# Varying a minibinder against FliW

Our target is the flagellar assembly factor FliW from Desulfonatronum.

Target sequence: MVQKKERVIHSRVGPLHVEQDRLILFPKGLVGFEAQRDFALVRLREDSAFFLLQSCTDPQLGLMVADPYVYVPDYRIKISTAEQDLLRLKNIREAVVLVTVTIPPGKPEDAVLNLVGPLVINIRLRRGMQVPQNLLRHPPRLHLAGGGQTGEGPPCEPS

Starting minibinder: NEEDERGLYQSIRHLSPEEQEEIREESIDKIVQTVKVPALEKGEGLTPDQRYVLELLKLGKRKRRKRR

Computed backbone of the complex, before any changes:
């Protein structure tokens, strides 16, 4: 477990020693953060489904992300051939999916998973992109608190 | 039209939810930083709103065992 080649990046808790060969490049950035291309993915706790996606260049930018399949086991996304080519995916097993957590300022109880803008990452090359989803198969957002108000309101879906 | 639902994780959908989660976690672990950051593990580098979300959602919702 001895460190390999490390790089120091800065965060809200000061310097972090990150492994360079685990950094993730988003060549086109992320929506709203197009200038931020290099990120470190840090597990927040061993027993948590959440991670921090920390910008390597902006110490104040850390996005909370999660594995959406923990919350929506039948979550399905489409990755176009062009998107697969941009990610250089040779095998779908090389891809992982994370989604961002949107937290309204001052109202963390209203936090949602953003299911329409998943991050798809080629784990072999550590290249990622945000892949917009236009499907209506799943709600665009999943509320995380409040006892999982899934199935609230309009149950009469044609599905 | 189910053709576009092939792909990500389709080959493991027959497995139990815990087994599927393990496989996804193993894939994610290939890109997660392995160094420990005690302050982040305690939520100290998170905004207050982020910390609230982390504490709210970690309680008892997941039971993962690495028995392999």
């Amino acid at each position: 477990m001895v460190q390999k080649k490390e790089r120091v990046i800065h965060s809200r808790v000061g310097p972090l020693h990150v492994e360079q060969d685990r950094l993730i490049l988003f060549p086109k950035g992320l929506v709203g953060f197009e200038a931020q291309r290099d990120f470190a993915l840090v597990r927040l706790r061993e027993d948590s489904a959440f991670f921090l996606l920390q910008s390597c260049t902006d110490p104040q930018l850390g996005l909370m992300v999660a594995d959406p399949y923990v919350y929506v086991p039948d979550y399905r996304i489409k990755i176009s051939t062009a998107e697969q080519d941009l990610l250089r995916l040779k095998n779908i097993r090389e891809a992982v999916v994370l989604v961002t957590v949107t937290i309204p300022p001052g109202k963390p109880e209203d936090a949602v998973l953003n299911l329409v803008g998943p991050l798809v990452i080629n784990i072999r090359l550590r290249r990622g992109m945000q892949v917009p989803q236009n499907l209506l198969r799943h709600p665009p957002r999943l509320h995380l608190a409040g006892g999982g108000q899934t199935g609230e309101g309009p149950p009469c879906e044609p599905s | 039209n189910e053709e576009d639902e092939r792909g990500l994780y389709q080959s493991i959908r027959h497995l139990s939810p815990e087994e599927q989660e393990e496989i996804r976690e193993e894939s994610i672990d290939k890109i997660v930083q392995t160094v420990k950051v005690p302050a982040l593990e305690k939520g100290e580098g998170l905004t207050p709103d982020q910390r609230y979300v982390l504490e709210l959602l970690k309680l008892g919702k997941r039971k993962r065992r690495k028995r392999r």

Every structure and outcome here is computed, not measured.

## Trial 1: E41A

We begin in binder helix 2 with E41A, where the glutamate's backbone hydrogen-bonds to target R45. Modelled in complex, the variant seems no different as a binder, so the start remains our parent sequence, the best design so far. Alanine keeps the bond, which suggests the acidic side chain adds little.

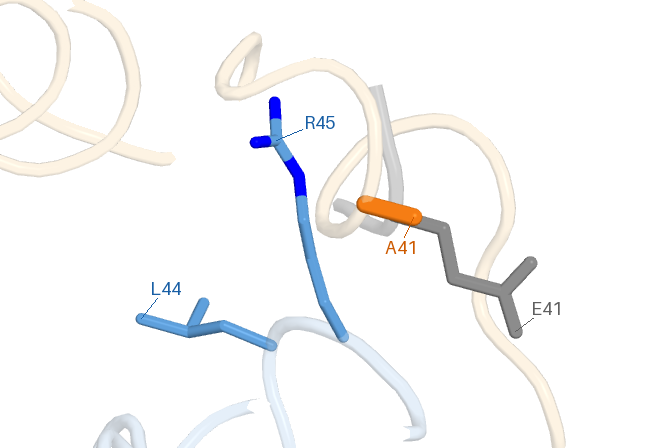
E41A beside target L44 and R45, with the old side chain gray, the new one orange and target residues blue. These views use one predicted model apiece and draw its polar contacts as dashes; the text goes by what most predictions agree on, which may be fewer bonds.

## Trial 2: E41W

E41W puts a large ring at that same backbone contact with target R45. According to the prediction, it binds no differently from the parent sequence. Tryptophan adds packing against target L44 and a hydrogen bond to the R43 backbone, while binder R24 and E25 lose salt bridges. Perhaps the changes cancel.

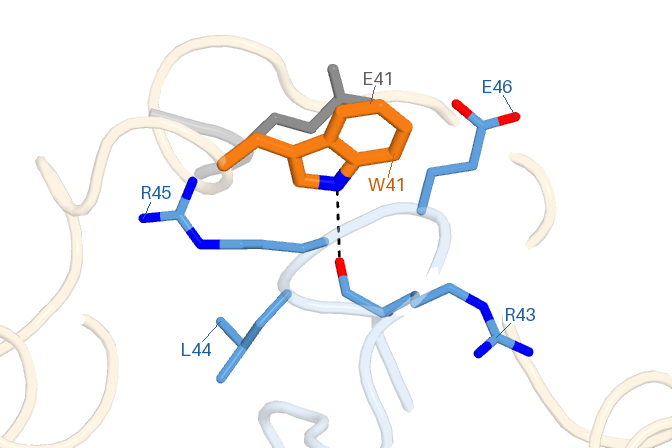
E41W with target R43, L44, R45 and E46.

## Trial 3: Q33G

In the binder's strand, Q33G removes a side chain lying against target V18, E19 and V42. Here's what it does: it raises predicted affinity, and this variant becomes the parent sequence. The binder shifts, and G33 pairs backbone to backbone with target R43 as well as its earlier partner, L41. Losing the side chain probably lets the strands fit more closely.

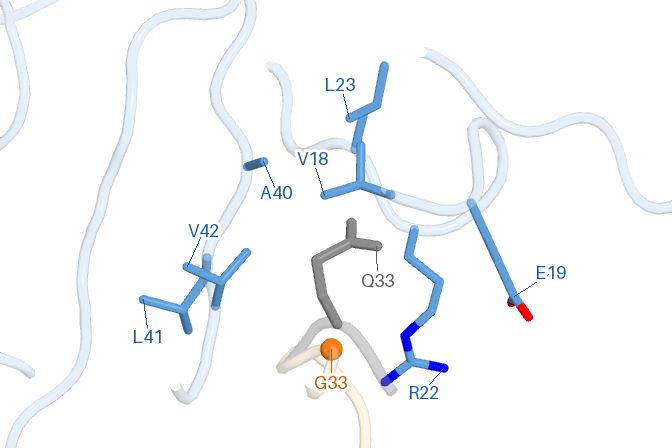
Q33G with target V18, E19, L41 and V42.

## Trial 4: I28L+V35T

Next comes I28L+V35T. In helix 1, I28 touches target F51, D67 and V96; in the strand, V35 rests on target L16 and V42 and pairs with the R43 backbone. The variant is a weaker predicted binder than the parent sequence. The pose shifts, and L28 adds target L98, but T35 holds no lasting contact. A hydroxyl may suit that greasy patch poorly, though either mutation could be responsible.

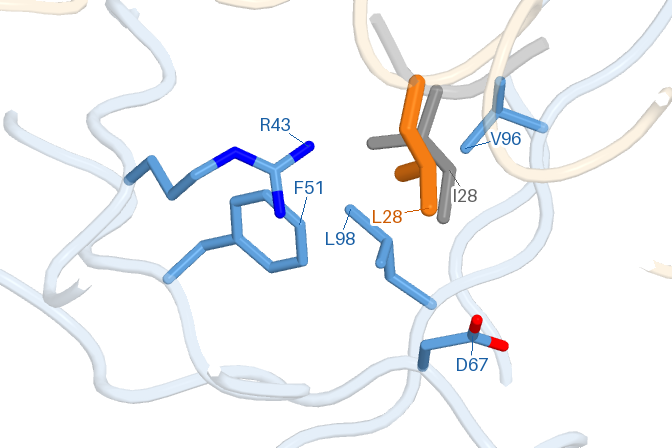
I28L with target F51, D67, V96 and L98.

## Trial 5: L59Y

In helix 3, L59Y replaces a leucine that touches target F50 and P108. In terms of predicted binding, it makes the binder far inferior to the parent sequence. Tyrosine finds no stable partner, the binder moves, and G33 loses its pairing with target R43. The long phenolic side chain may not fit the original arrangement.

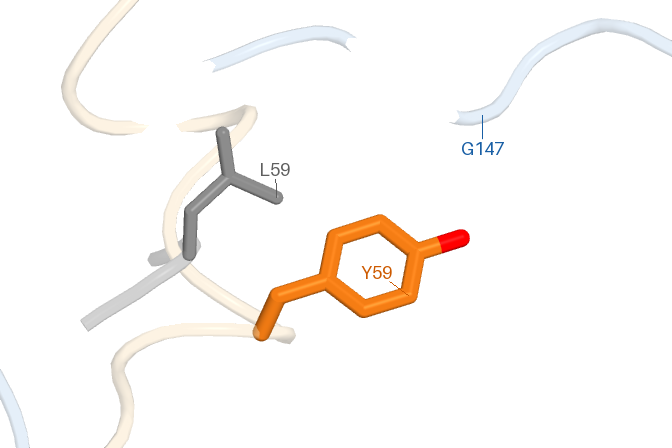
L59Y near target G147, with the old binder laid onto the new pose.

## Trial 6: R13K

R13K alters a binder loop arginine that hydrogen-bonds to the backbone of target P73 and Y75, near the positive R76. The prediction flags this one as probably neutral for affinity. Lysine loses those bonds and stays near the like charge, so the bonds appear dispensable.

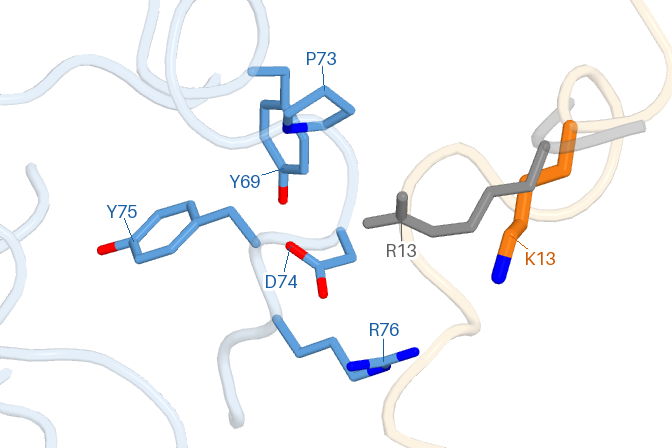
R13K with target P73, Y75 and R76.

## Trial 7: L56Y

Back in helix 3, L56Y changes a leucine seated against target M64 and I103. Modelled with the target, the variant seems a weaker binder than the parent sequence. Y56 makes no persistent contact, and in the shifted pose binder V32 loses its packing on target L41, V42 and R43. The site likely favors leucine's size and shape.

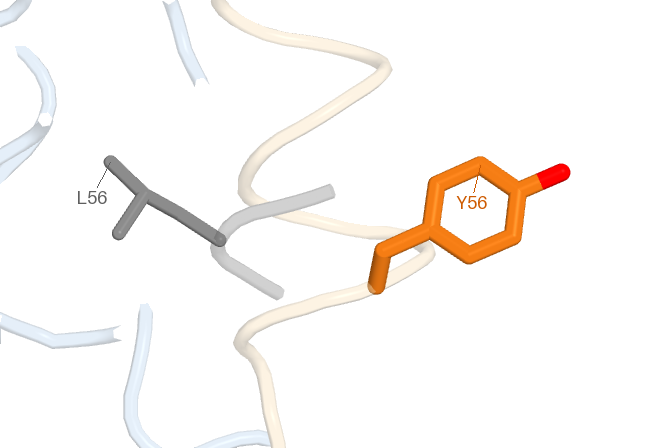
L56Y, with the old binder laid onto the new pose and no target residue close enough to draw.

## Trial 8: Y52T

One helical turn away, Y52T shrinks a tyrosine that only grazes target I103. The prediction has this variant binding about as well as the parent sequence. Threonine has no steady contact, but there was apparently little to lose.

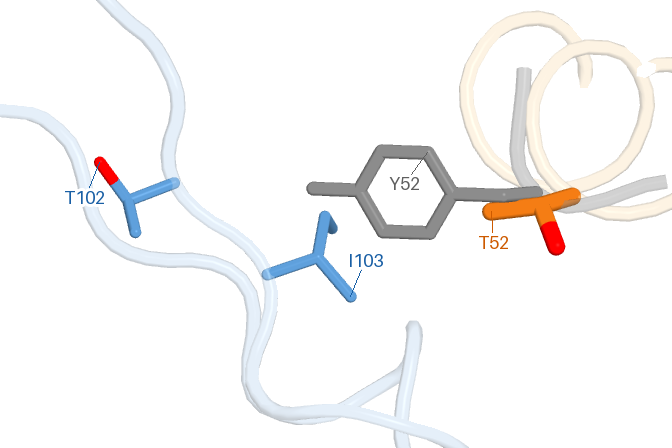
Y52T with target T102 and I103.

## Trial 9: V35L+L56G

V35L+L56G enlarges the strand valine on target L16 and V42 and removes the helix 3 side chain on target M64 and I103. Here's what the pair does: it sharply lowers predicted affinity. The binder shifts, L35 merely brushes the target, G56 has no stable contact, and G33 unpairs from target R43. Crowding at 35, lost packing at 56 and glycine's tendency to loosen helices could each contribute.

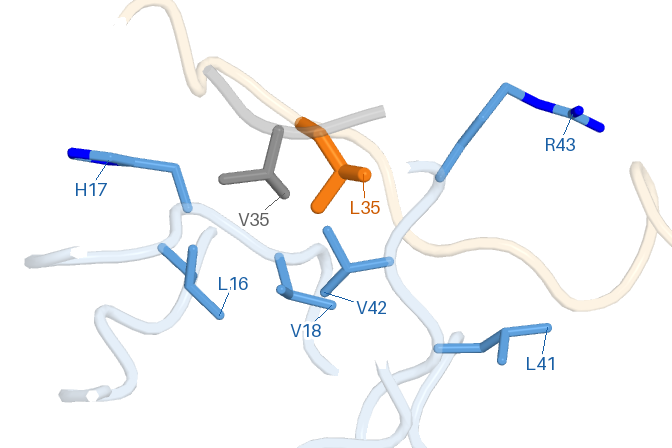
V35L with target L16, H17, V18, V42 and R43.

## Trial 10: I31M+V37L

Now consider I31M+V37L. I31, in helix 1, nestles among target L41, V96, I121 and I123, while loop residue V37 skims target V13, L16 and L44. The variant is no different from the parent sequence in computed binding. M31 keeps its neighbors and adds target I24, and L37 settles on target V13. Both sites seem to accept a similar hydrophobic residue.

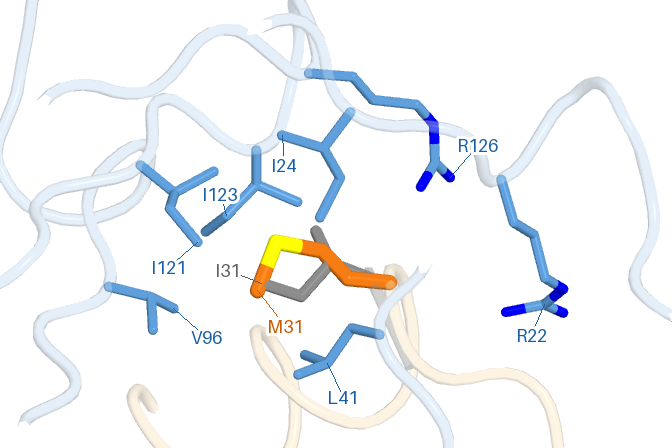
I31M with target I24, L41, V96, I121 and I123.

## Trial 11: T34E+G43E

T34E+G43E introduces two acids. The binder's strand residue T34 lightly touches target R43 and E46, and its loop residue G43 has no regular partner. For predicted binding, the pair makes the binder superior to the parent sequence, and we carry both forward alongside Q33G. E34 forms a salt bridge with target R43, and E43 with target R45. These attractions plausibly outweigh placing E34 near the negative target E46, although we cannot divide the credit.

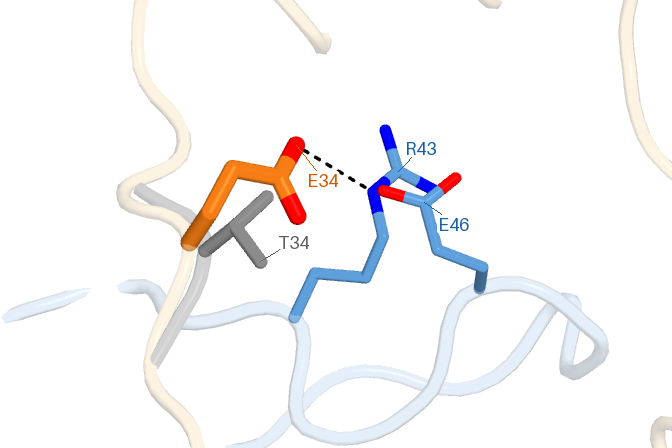
T34E with target R43 and E46.

## Trial 12: E55R+R62P

E55R+R62P changes a helix 3 glutamate that grazes target I103 and P108, and a loop arginine that lies on target S48 and A49 and bonds backbone to backbone with D47. The flag here is a probable tie in predicted affinity. R55 now packs against target I103 and P108. P62, which has no backbone NH, keeps only target S48. The gain may offset the loss.

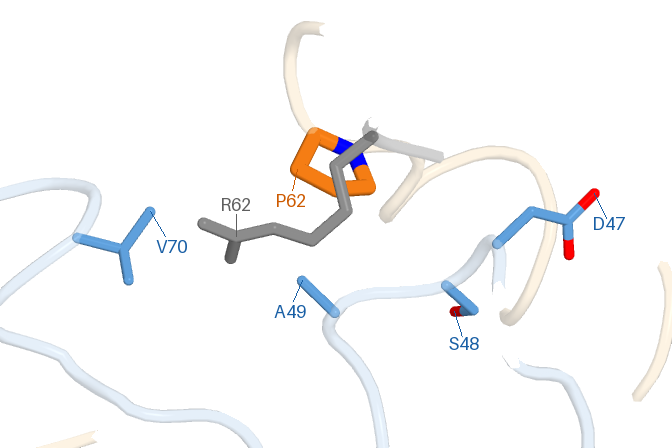
R62P with target D47, S48, A49 and V70.

## Trial 13: L59H

L59H revisits a leucine that now only brushes target F50, P108 and A111. This variant is expected to bind no differently from the parent sequence. Histidine contacts target F50, I103 and E109 through A111, and hydrogen-bonds to the P108 and D110 backbones. It may fit more easily than tyrosine, though the parent sequence has changed since that trial. The contacts don't explain why nothing is gained.

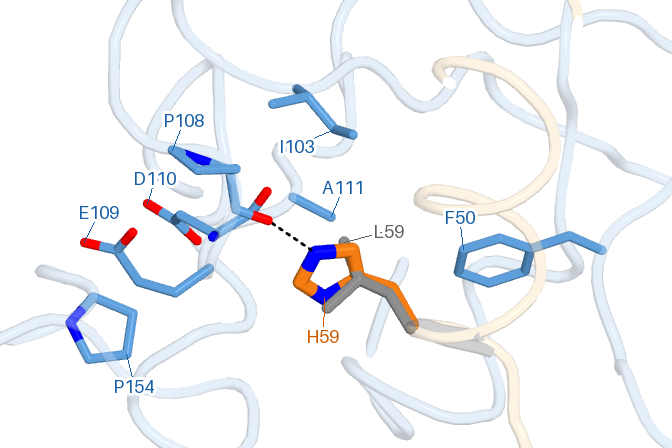
L59H with target F50, I103 and P108 through A111.

## Trial 14: R6D+Y9V

R6D+Y9V falls in the binder's opening loop, where R6 just reaches target R76 and Y9 rests on target Y69. In modelled binding, the pair leaves the binder on par with the parent sequence. D6 forms a salt bridge with target R76, and V9 still meets Y69. Binder L8, however, loses target I77 and V97, which may cancel the benefit of the charge match.

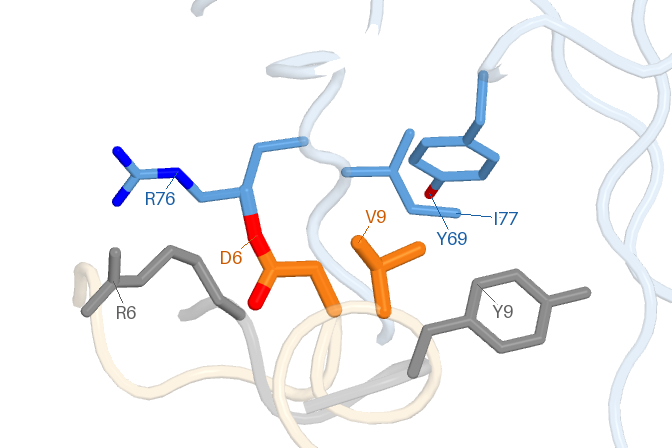
R6D+Y9V with target Y69, R76 and I77, the old binder laid onto the new pose.

## Trial 15: I31W+G60Y

I31W+G60Y adds two aromatics. I31 occupies the hydrophobic patch around target L41 and I121, and G60, in helix 3, shares a backbone hydrogen bond with target A49. Modelled in complex, the variant seems a weaker binder than the parent sequence. Y60 gains contacts, including target F50, A111 and L144. But the pose shifts, W31 loses target V96, and binder D29 and K30 lose backbone bonds to target R22. Tryptophan may be too bulky here, though neither mutation is tested alone.

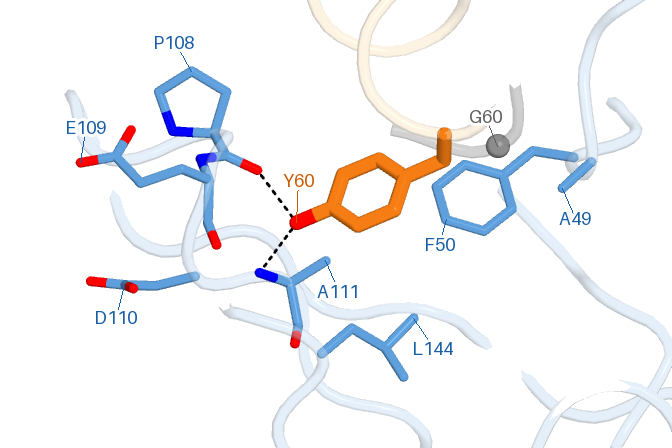
G60Y with target A49, F50, P108 through A111, and L144.

## Trial 16: R62Q+K63H

In the binder's tail, R62Q+K63H replaces the arginine on target D47, S48 and A49 and a lysine with no settled contact. According to the prediction, the variant binds much like the parent sequence. Q62 lets go, while H63 reaches target Y71 and L144, possibly an even trade.

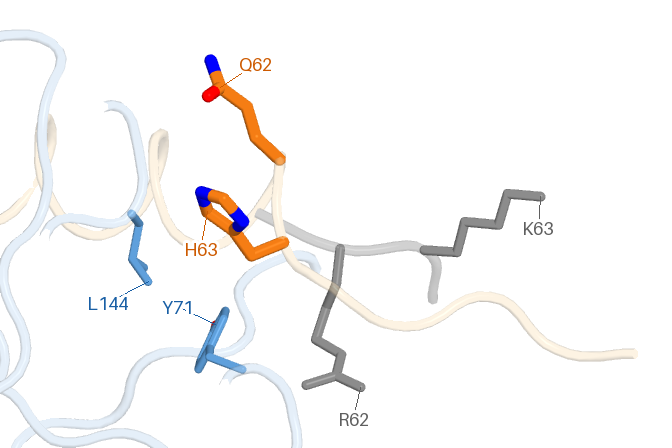
R62Q+K63H with target Y71 and L144, the old binder laid onto the new pose.

## Trial 17: Y52K

Y52K replaces the helix 3 tyrosine, which now lies against target I103 and hydrogen-bonds to its backbone. Here's what that does: it leaves predicted affinity about unchanged. Lysine holds neither contact, suggesting, as threonine did, that this position contributes little.

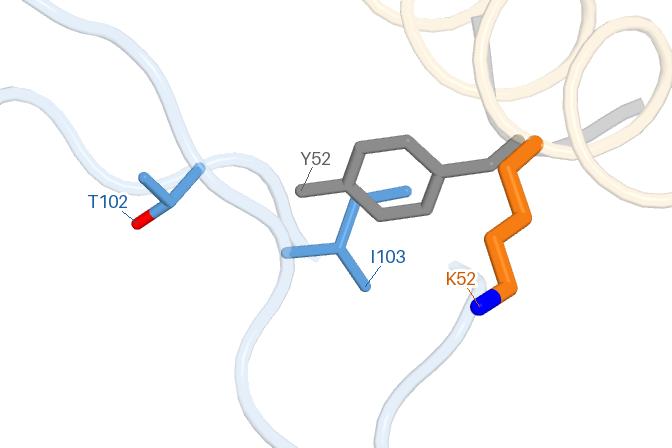
Y52K with target T102 and I103.

## Q33G+T34E+G43E and what FliW wants

The best design overall carries Q33G+T34E+G43E. It is predicted to bind far better than the start, with a confidently modelled interface.

Final sequence: NEEDERGLYQSIRHLSPEEQEEIREESIDKIVGEVKVPALEKEEGLTPDQRYVLELLKLGKRKRRKRR

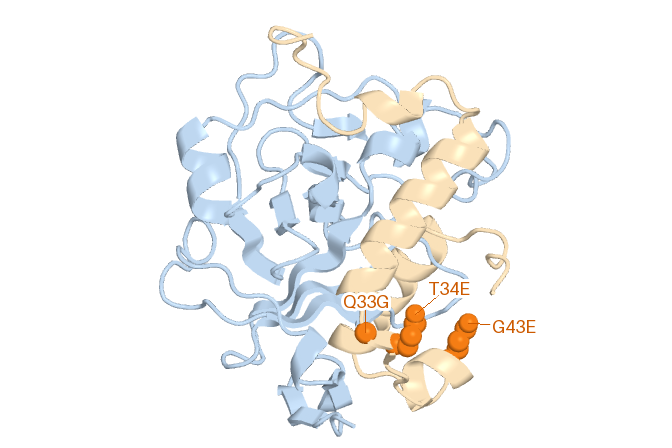
The final complex, with the target pale blue, the binder pale orange and side chains that differ from the start as orange spheres.

So what do the predictions favor? First, a binder strand paired closely with target L41 and R43, with glycine at binder position 33 and valine retained at 35, against target L16 and V42. Second, glutamates at binder positions 34 and 43, tested only together, facing target R43 and R45. Third, moderately sized hydrophobic side chains on either side of the strand: I28 against target F51, I31 in the patch around target L41 and I121, and L56 on target M64 and I103.

They disfavor tyrosine at binder positions 56 and 59, along with the pairs I28L+V35T, V35L+L56G and I31W+G60Y. All of these shift the pose, and most loosen contacts in or just before the binder's strand. By contrast, the substitutions tried at binder positions 6, 9, 13, 37, 41, 52, 55, 62 and 63 leave predicted binding about level, even when they add contacts. The predictions favor preserving the strand pairing and matching the nearby arginines over simply touching more of FliW.